Nanobody variants against a Methanosarcina PKD domain-containing protein

A tryptophan on a strand of the target, a PKD domain-containing protein from Methanosarcina, lies at the centre of the site, with a second tryptophan and a short proline-leucine loop nearby. The binder is a 119-residue nanobody. Nothing here has been tested in an assay: all structures and effects on binding are model predictions.

Target sequence: SSTKQNPTHKYSKAGKYTVTLKVTNAAGSNTVTKSNYITVTGTSQAPVADFWGWPLSGKAPLKVTFTETSKGSPTSWKWDFGDGKSSTEKSPTHTYSAARTYTVKLTATNAAGSSTKTKWNYIKVAK

Starting nanobody: QVQLVESGGGLVQAGGSLRLSCTASGRTFGISGVAWFRQAPGKEREFLATVYVSSGKTYYMDSVKGRFTISRDKGKNTVYLQMDSLKPEDTAVYYCTAYDGSYGGKIYWGQGTQVTVSS

Computed backbone of the complex, before any changes:
């Protein structure tokens, strides 16, 4: 077995911790245990990117409103609309001129990192 | 102009079902798609499902796929959201929305109907 102890990994992780309190009164002492009473925020996690668009189909030109719904408190966004154009707005409106089916990506970023949500064949533009 | 009215919301126990209706009135001939969204307290609106008028095709977010079904009644200008196996986290105001492709992509919203799922 490994004898190299790694004490530095012990309490830096995000999570919920059980706290035990001893409560003393005139009648004596009681112990109260509270599960998940303290939340220790350890290492931040990259966002979990997500979004929706509406409408998802229509005739060209099609104006679509995109709204990001990412978890993890992103501080910046990068959209790839699938037609060679991009945006860094949180919730952009984008117009598709050509009749095609478009794959859309959102990369959401915070101090801990980035993640990308891809929705394949998400916007369908007809002539 | 298009007016959208949602109905069918209410209080239901977890595991239960509700069917929401969205009825359109006014100049509806240009409507090419209808969708359902919801907004829980303190959260942003969340897209749920859509149906395309001409093709009848549907699309669902993963969070509701298999539990919610969007359908429409062509003759009544009405779209339904059947919600089965409801959970407390489905509690929200539910909105319908319609896309009108005939006027540069105008989007109409209903006023919303409250759905509350108790444990």
């Amino acid at each position: 077995s490994s004898t190299k102890q790694n004490p530095t990994h012990k309490y830096s992780k995000a999570g919920k911790y059980t706290v035990t309190l001893k409560v003393t009164n005139a009648a004596g002492s009681n112990t109260v245990t509270k599960s998940n009473y303290i939340t220790v925020t350890g290492t931040s996690q990259a966002p979990v990117a997500d979004f929706w668009g509406w409408p998802l189909s229509g005739k060209a030109p099609l104006k679509v409103t995109f709204t990001e719904t990412s978890k993890g408190s992103p501080t910046s966004w990068k959209w790839d609309f699938g037609d060679g154009k991009s945006s860094t707005e949180k919730s952009p409106t984008h117009t598709y001129s050509a009749a095609r089916t478009y794959t859309v990506k959102l990369t959401a970023t915070n101090a801990a990192g980035s993640s990308t949500k891809t929705k394949w064949n998400y916007i369908k533009v007809a002539k | 102009q298009v007016q959208l009215v949602e109905s069918g919301g209410g209080l239901v126990q977890a595991g239960g079902s509700l069917r929401l209706s969205c009825t359109a009135s006014g100049r509806t001939f240009g409507i090419s798609g209808v969708a359902w969204f919801r907004q829980a307290p303190g959260k942003e609106r969340e897209f749920l499902a859509t149906v395309y008028v001409s093709s009848g095709k549907t699309y669902y977010m993963d969070s509701v796929k298999g539990r919610f079904t969007i359908s429409r009644d062509k003759g009544k200008n009405t779209v339904y959201l059947q919600m089965d196996s409801l959970k407390p986290e489905d509690t929200a105001v539910y909105y319908c929305t319609a896309y009108d492709g005939s006027y540069g992509g105008k989007i109409y919203w209903g006023q919303g109907t409250q759905v509350t799922v108790s444990s």

Residues are numbered sequentially along each chain, not by an antibody scheme. The central tryptophan is the target's Trp54, initially contacted by nanobody Ala35, Phe37, Thr50, Thr97, Tyr99 and Ile107. Nanobody Phe37 and Phe47 meet the target's Trp52, while nanobody Tyr52 and Tyr59 lie along the target's Leu56. All changes are in the nanobody, and each mutant is compared with the template, the best design up to that point.

Y99R replaces a CDR3 tyrosine that rests against the target's Trp54, Pro55 and Leu62. The change is expected to reduce affinity, and the starting design remains the template. The mutant cannot be placed reliably on the target. A flexible, charged arginine is probably a poor substitute for a flat ring among these nonpolar side chains.

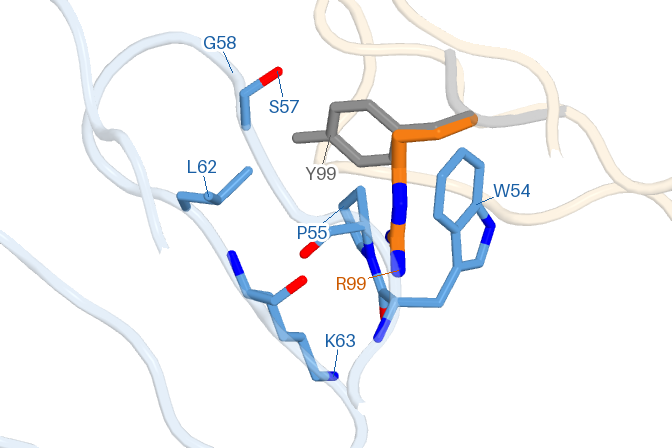
Y99R, overlaid on the template's pose near target Trp54, Pro55 and Leu62, with the old side chain gray, the new one orange and target residues blue. The close-ups each come from a single predicted structure, whose polar contacts are dashed; a bond that most other predictions lack is treated as absent in the text.

A35W puts the largest side chain in place of a CDR1 alanine that touches the target's Trp54. Predicted affinity decreases sharply. No dependable binding mode emerges, which suggests that the alanine's methyl group occupies a space too small for a second indole.

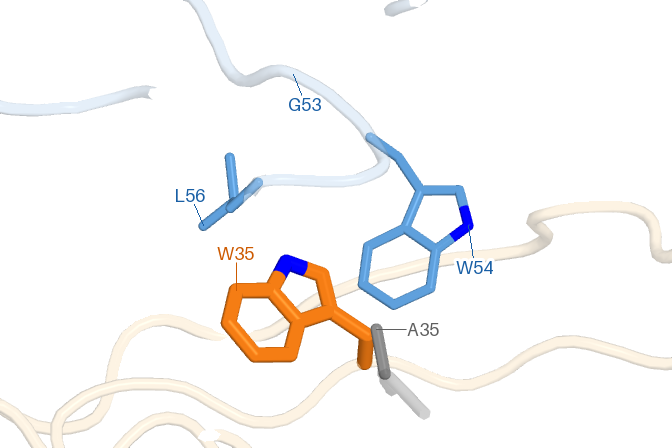
A35W beside target Gly53, Trp54 and Leu56.

In CDR3, Thr97 also borders the target's Trp54, and T97M exchanges it for a longer, unbranched side chain. This mutant is a much poorer predicted binder, and its position on the target is uncertain. Although methionine often sits well against aromatic rings, its extra length may crowd the tryptophan here.

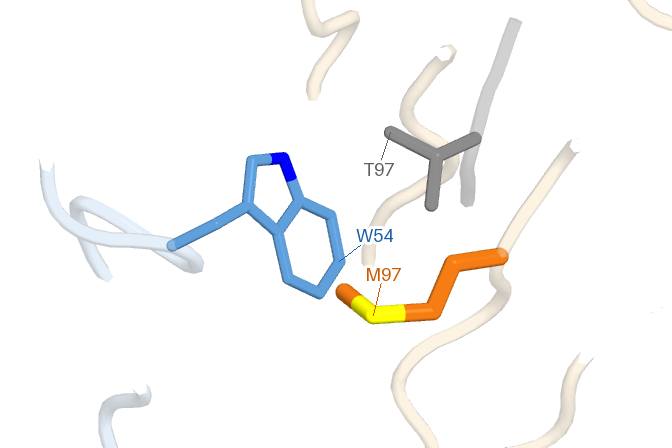
T97M beside target Trp54.

The next mutant combines G33E in CDR1 with S54V in CDR2. Nanobody Gly33 only grazes the target's Trp54, and nanobody Ser54 makes no lasting contact. The modelled interaction gets stronger, and both changes enter the template. Glu33 lies along the target's Trp54, Pro55 and Leu56, and hydrogen-bonds to Trp54, Ser57 and the backbone of Leu56 and Ser57. Nanobody Val54 stays off the target, and Thr50 no longer nestles against the central tryptophan. A carboxylate suits exposed backbone amides, so the glutamate is the likelier source of the gain, although the two changes are not separated.

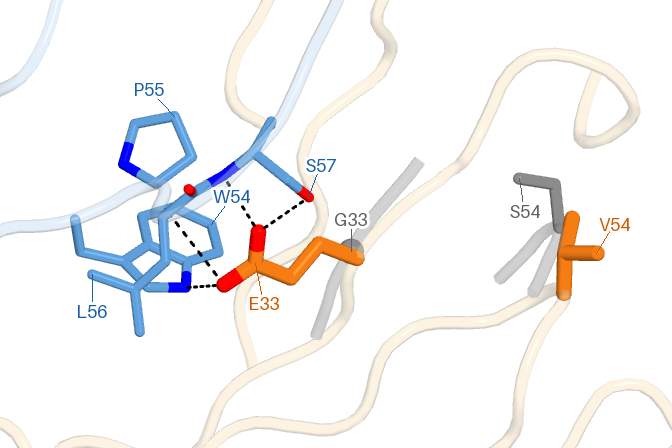
The G33E, S54V mutant near target Trp54, Pro55, Leu56 and Ser57.

Y52F removes the hydroxyl from the CDR2 ring that contacts the target's Leu56 and Ser57. Predicted affinity increases, so Phe52 is retained. The phenylalanine touches the same residues, and the contacts therefore do not explain the improvement. Possibly the hydroxyl is partly buried without a good partner.

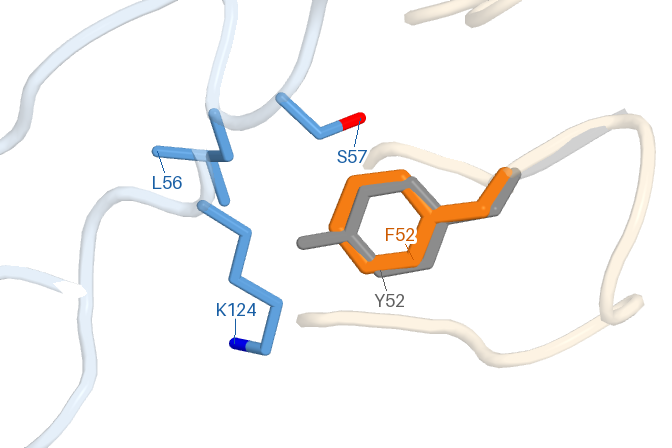
Y52F with target Leu56, Ser57 and Lys124.

Two reversions, E33G and F52Y, are then combined with I107T in CDR3. In the template, Glu33 bonds to the target's Trp54 and the backbone of Leu56 and Ser57, Phe52 lies against the latter pair, and Ile107 touches Trp54. Together the changes are expected to reduce affinity greatly. The mutant finds no well-defined orientation on the target. Losing the glutamate's hydrogen bonds is a plausible cause, but this mutant cannot apportion the effect among the three changes.

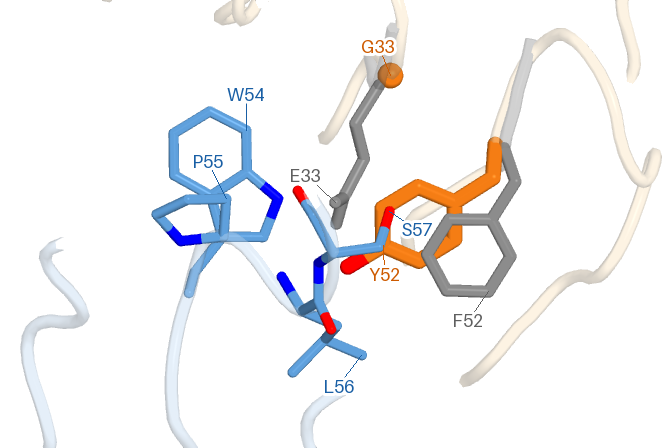
E33G and F52Y, overlaid on the template's pose near target Trp54, Pro55, Leu56 and Ser57.

Made alone, I107T swaps the nonpolar isoleucine beside the target's Trp54 for a smaller residue bearing a hydroxyl. The result is a better predicted binder and becomes the template. Thr107 stays against Trp54 and also hydrogen-bonds to it, while nanobody Glu33 and Thr50 lose their hydrogen bonds to that residue. Elsewhere, framework Asp62 gains a salt bridge with the target's Lys117. Threonine may offer the tryptophan a better-placed polar partner without giving up close contact. The preceding loss thus more likely comes from the reversions.

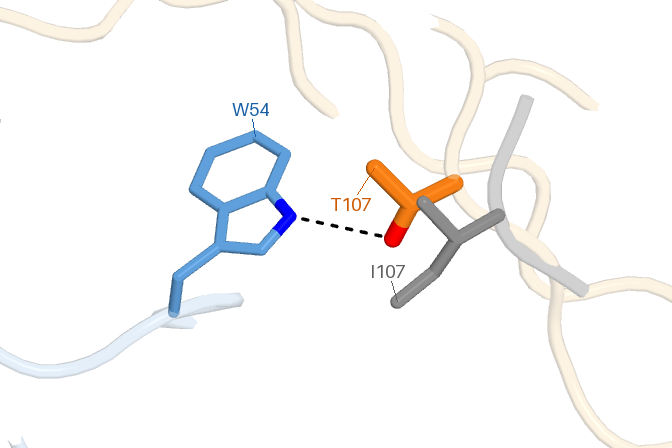
I107T beside target Trp54.

S32R, A35P and Y99F are introduced together. Ser32 in CDR1 brushes the target's Ser57, Ala35 touches its Trp54, and Tyr99 spans its Trp54, Pro55 and Leu62. The modelled interaction gets much weaker, and the template is unchanged. No trustworthy complex is obtained. Proline could distort the strand facing the tryptophan, arginine adds bulk and charge, and phenylalanine lacks the tyrosine hydroxyl, but none of these effects is isolated.

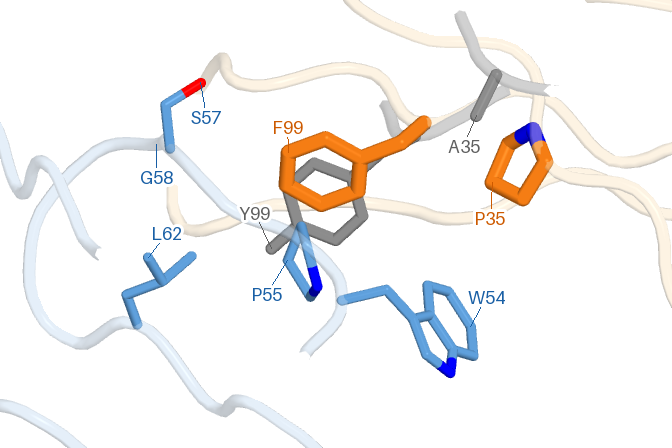
Y99F and A35P near target Trp54, Pro55 and Leu62.

V34Y, S55D and G101S alter one residue in each CDR, none of them in steady contact with the target. The combination is expected to enhance affinity, and all three changes are carried forward. Ser101 now touches the target's Gly58, whereas nanobody Tyr34 and Asp55 remain outside the interface. Nanobody Ser32 gains a hydrogen bond to the backbone of the target's Ser57, and nanobody Tyr59 leaves the target's Leu56. The benefit may come from the added contacts or from subtly reshaped loops, and it cannot be assigned to one change.

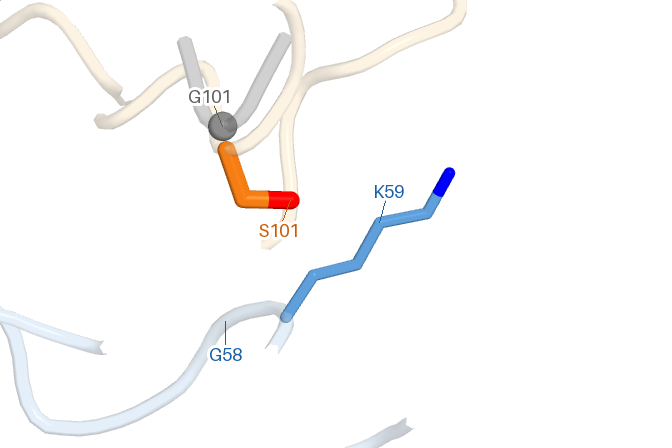
G101S with target Gly58 and Lys59.

Nanobody Phe52 by now reaches the target's Lys124 as well as Leu56 and Ser57, and F52V replaces its ring with a short branched group. A large decrease in predicted affinity follows, so Phe52 stays. Valine keeps only the contact with Ser57, although nanobody Tyr59 returns to the target's Leu56. The side chain appears too short to cover the leucine and the lysine beyond it.

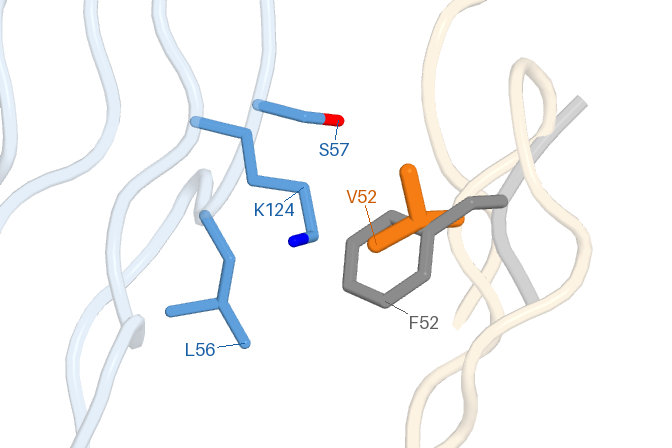
F52V with target Leu56, Ser57 and Lys124.

F52L is paired with Y99R, exchanging both the ring against the target's Leu56, Ser57 and Lys124 and the ring against its Trp54, Pro55 and Leu62. The double mutant is a far poorer predicted binder, with no reliable placement on the target. Since Y99R is unfavorable by itself in the starting design, it probably contributes, and the effect of leucine alone remains unknown.

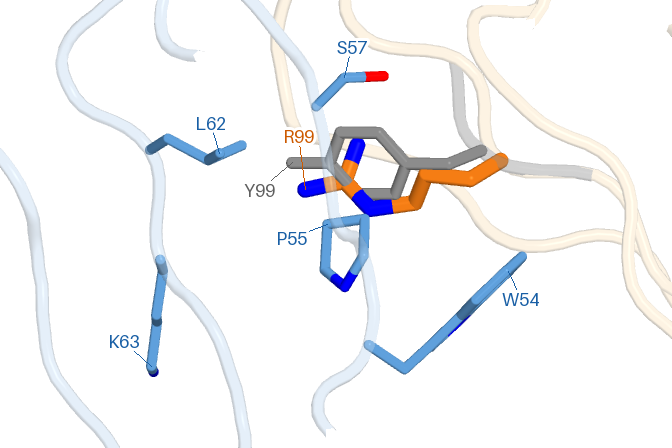
Y99R in the double mutant, near target Trp54, Pro55 and Leu62.

E33Y substitutes an aromatic ring for the glutamate that runs along the target's Trp54, Pro55 and Leu56 and hydrogen-bonds to Ser57 and the adjoining backbone. This is expected to reduce affinity substantially. The model does not settle on a bound arrangement. Tyrosine is bulkier, and its single hydroxyl probably cannot reproduce the bonding of a carboxylate.

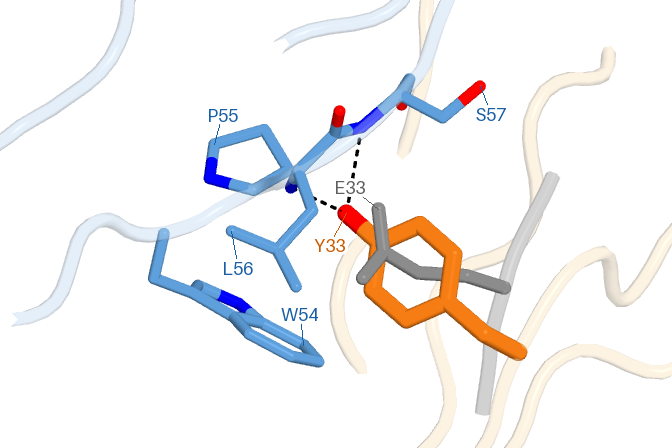
E33Y with target Trp54, Pro55, Leu56 and Ser57.

E33P replaces the same glutamate, and its bonds to the target's Leu56 and Ser57, with a compact, rigid residue. The modelled interaction gets markedly weaker, and Glu33 is kept. Proline touches only the target's Trp54. Nanobody Ser32 also loses its bond to the backbone of the target's Ser57, and Ser101 parts from the target's Gly58. Taken with the tyrosine mutant, this suggests that the glutamate's polar contacts hold this edge of the interface in place.

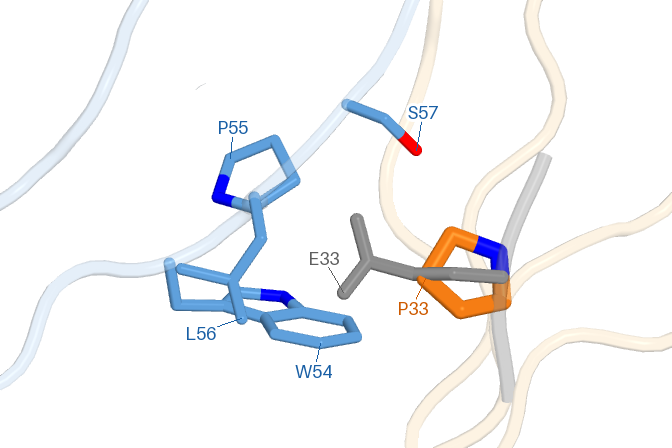
E33P with target Trp54, Pro55, Leu56 and Ser57.

Y59G removes a CDR2 side chain that, in the current template, lies against the target's Lys119 and Tyr122 and hydrogen-bonds to the lysine. Predicted affinity decreases steeply. Glycine makes no sustained contact, and nanobody Glu33 slips away from the target's Pro55. The tyrosine probably anchors this flank of the site, though glycine may also loosen the nanobody's own backbone.

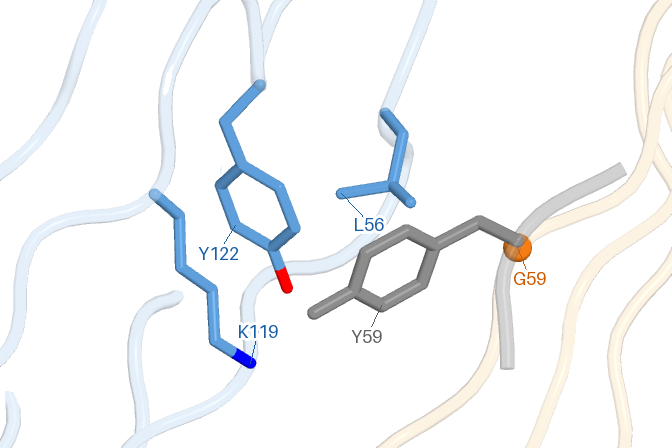
Y59G with target Leu56, Lys119 and Tyr122.

T107K puts a long, positively charged side chain in place of the threonine that touches and hydrogen-bonds to the target's Trp54. The mutant is a poorer predicted binder and is not adopted. Lysine still lies against Trp54 but bonds to the target's Thr65 instead. Nanobody Glu33 regains its bond to Trp54, nanobody Tyr59 meets the target's Leu56, and Ser101 reaches the target's Lys59. These additions apparently do not compensate, perhaps because a short hydroxyl-bearing residue fits the tryptophan better than a mobile, charged one.

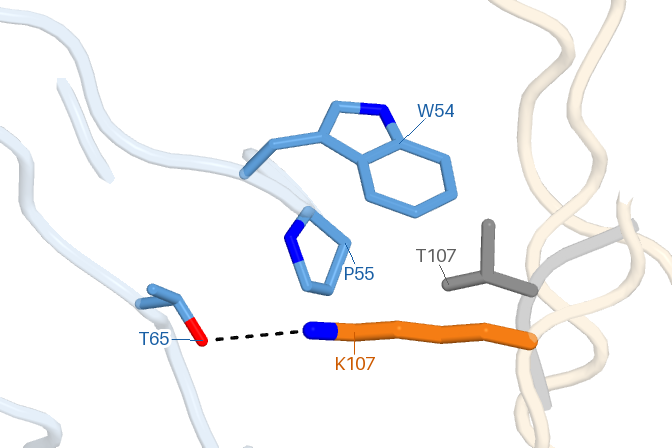
T107K with target Trp54, Pro55 and Thr65.

T97W introduces an indole at the CDR3 threonine that adjoins the target's Trp54. The modelled interaction gets far weaker, leaving the template as it is. The mutant has no convincing docked position. As with methionine, the likely reason is a lack of room beside the target's tryptophan.

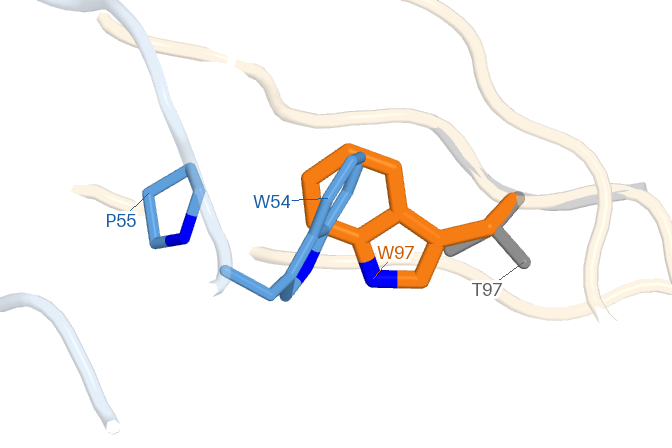
T97W, overlaid on the template's pose near target Trp54 and Pro55.

The best design overall carries G33E, V34Y, Y52F, S54V, S55D, G101S and I107T. It is a much better predicted binder than the starting nanobody, and its interface is modelled with confidence.

Final nanobody: QVQLVESGGGLVQAGGSLRLSCTASGRTFGISEYAWFRQAPGKEREFLATVFVVDGKTYYMDSVKGRFTISRDKGKNTVYLQMDSLKPEDTAVYYCTAYDSSYGGKTYWGQGTQVTVSS

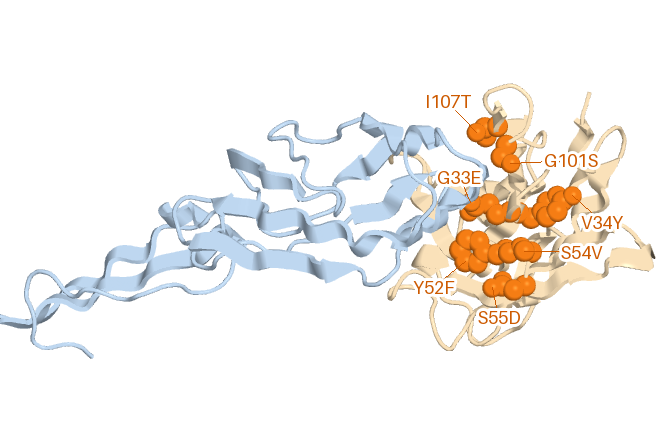
The final complex, with the target pale blue, the nanobody pale orange and side chains that differ from the start as orange spheres.

The predictions favor a binder that encloses the target's Trp54 without crowding it. That means small residues at nanobody positions 35 and 97, a tyrosine at 99 that also covers the target's Pro55 and Leu62, and a threonine at 107 to supply a hydrogen bond. Along the target's Leu56 and Ser57, they favor glutamate at 33 for backbone bonding and phenylalanine at 52, which also reaches the target's Lys124. A tyrosine at 59 serves the target's Lys119 and Tyr122. Framework Phe37, Phe47 and Met61 cover the target's Trp52, and framework Asp62 pairs with its Lys117, although these positions are not varied. The predictions disfavor bulky residues at 35 or 97, long positive side chains at 99 or 107, tyrosine or proline at 33, and small residues in place of the rings at 52 and 59.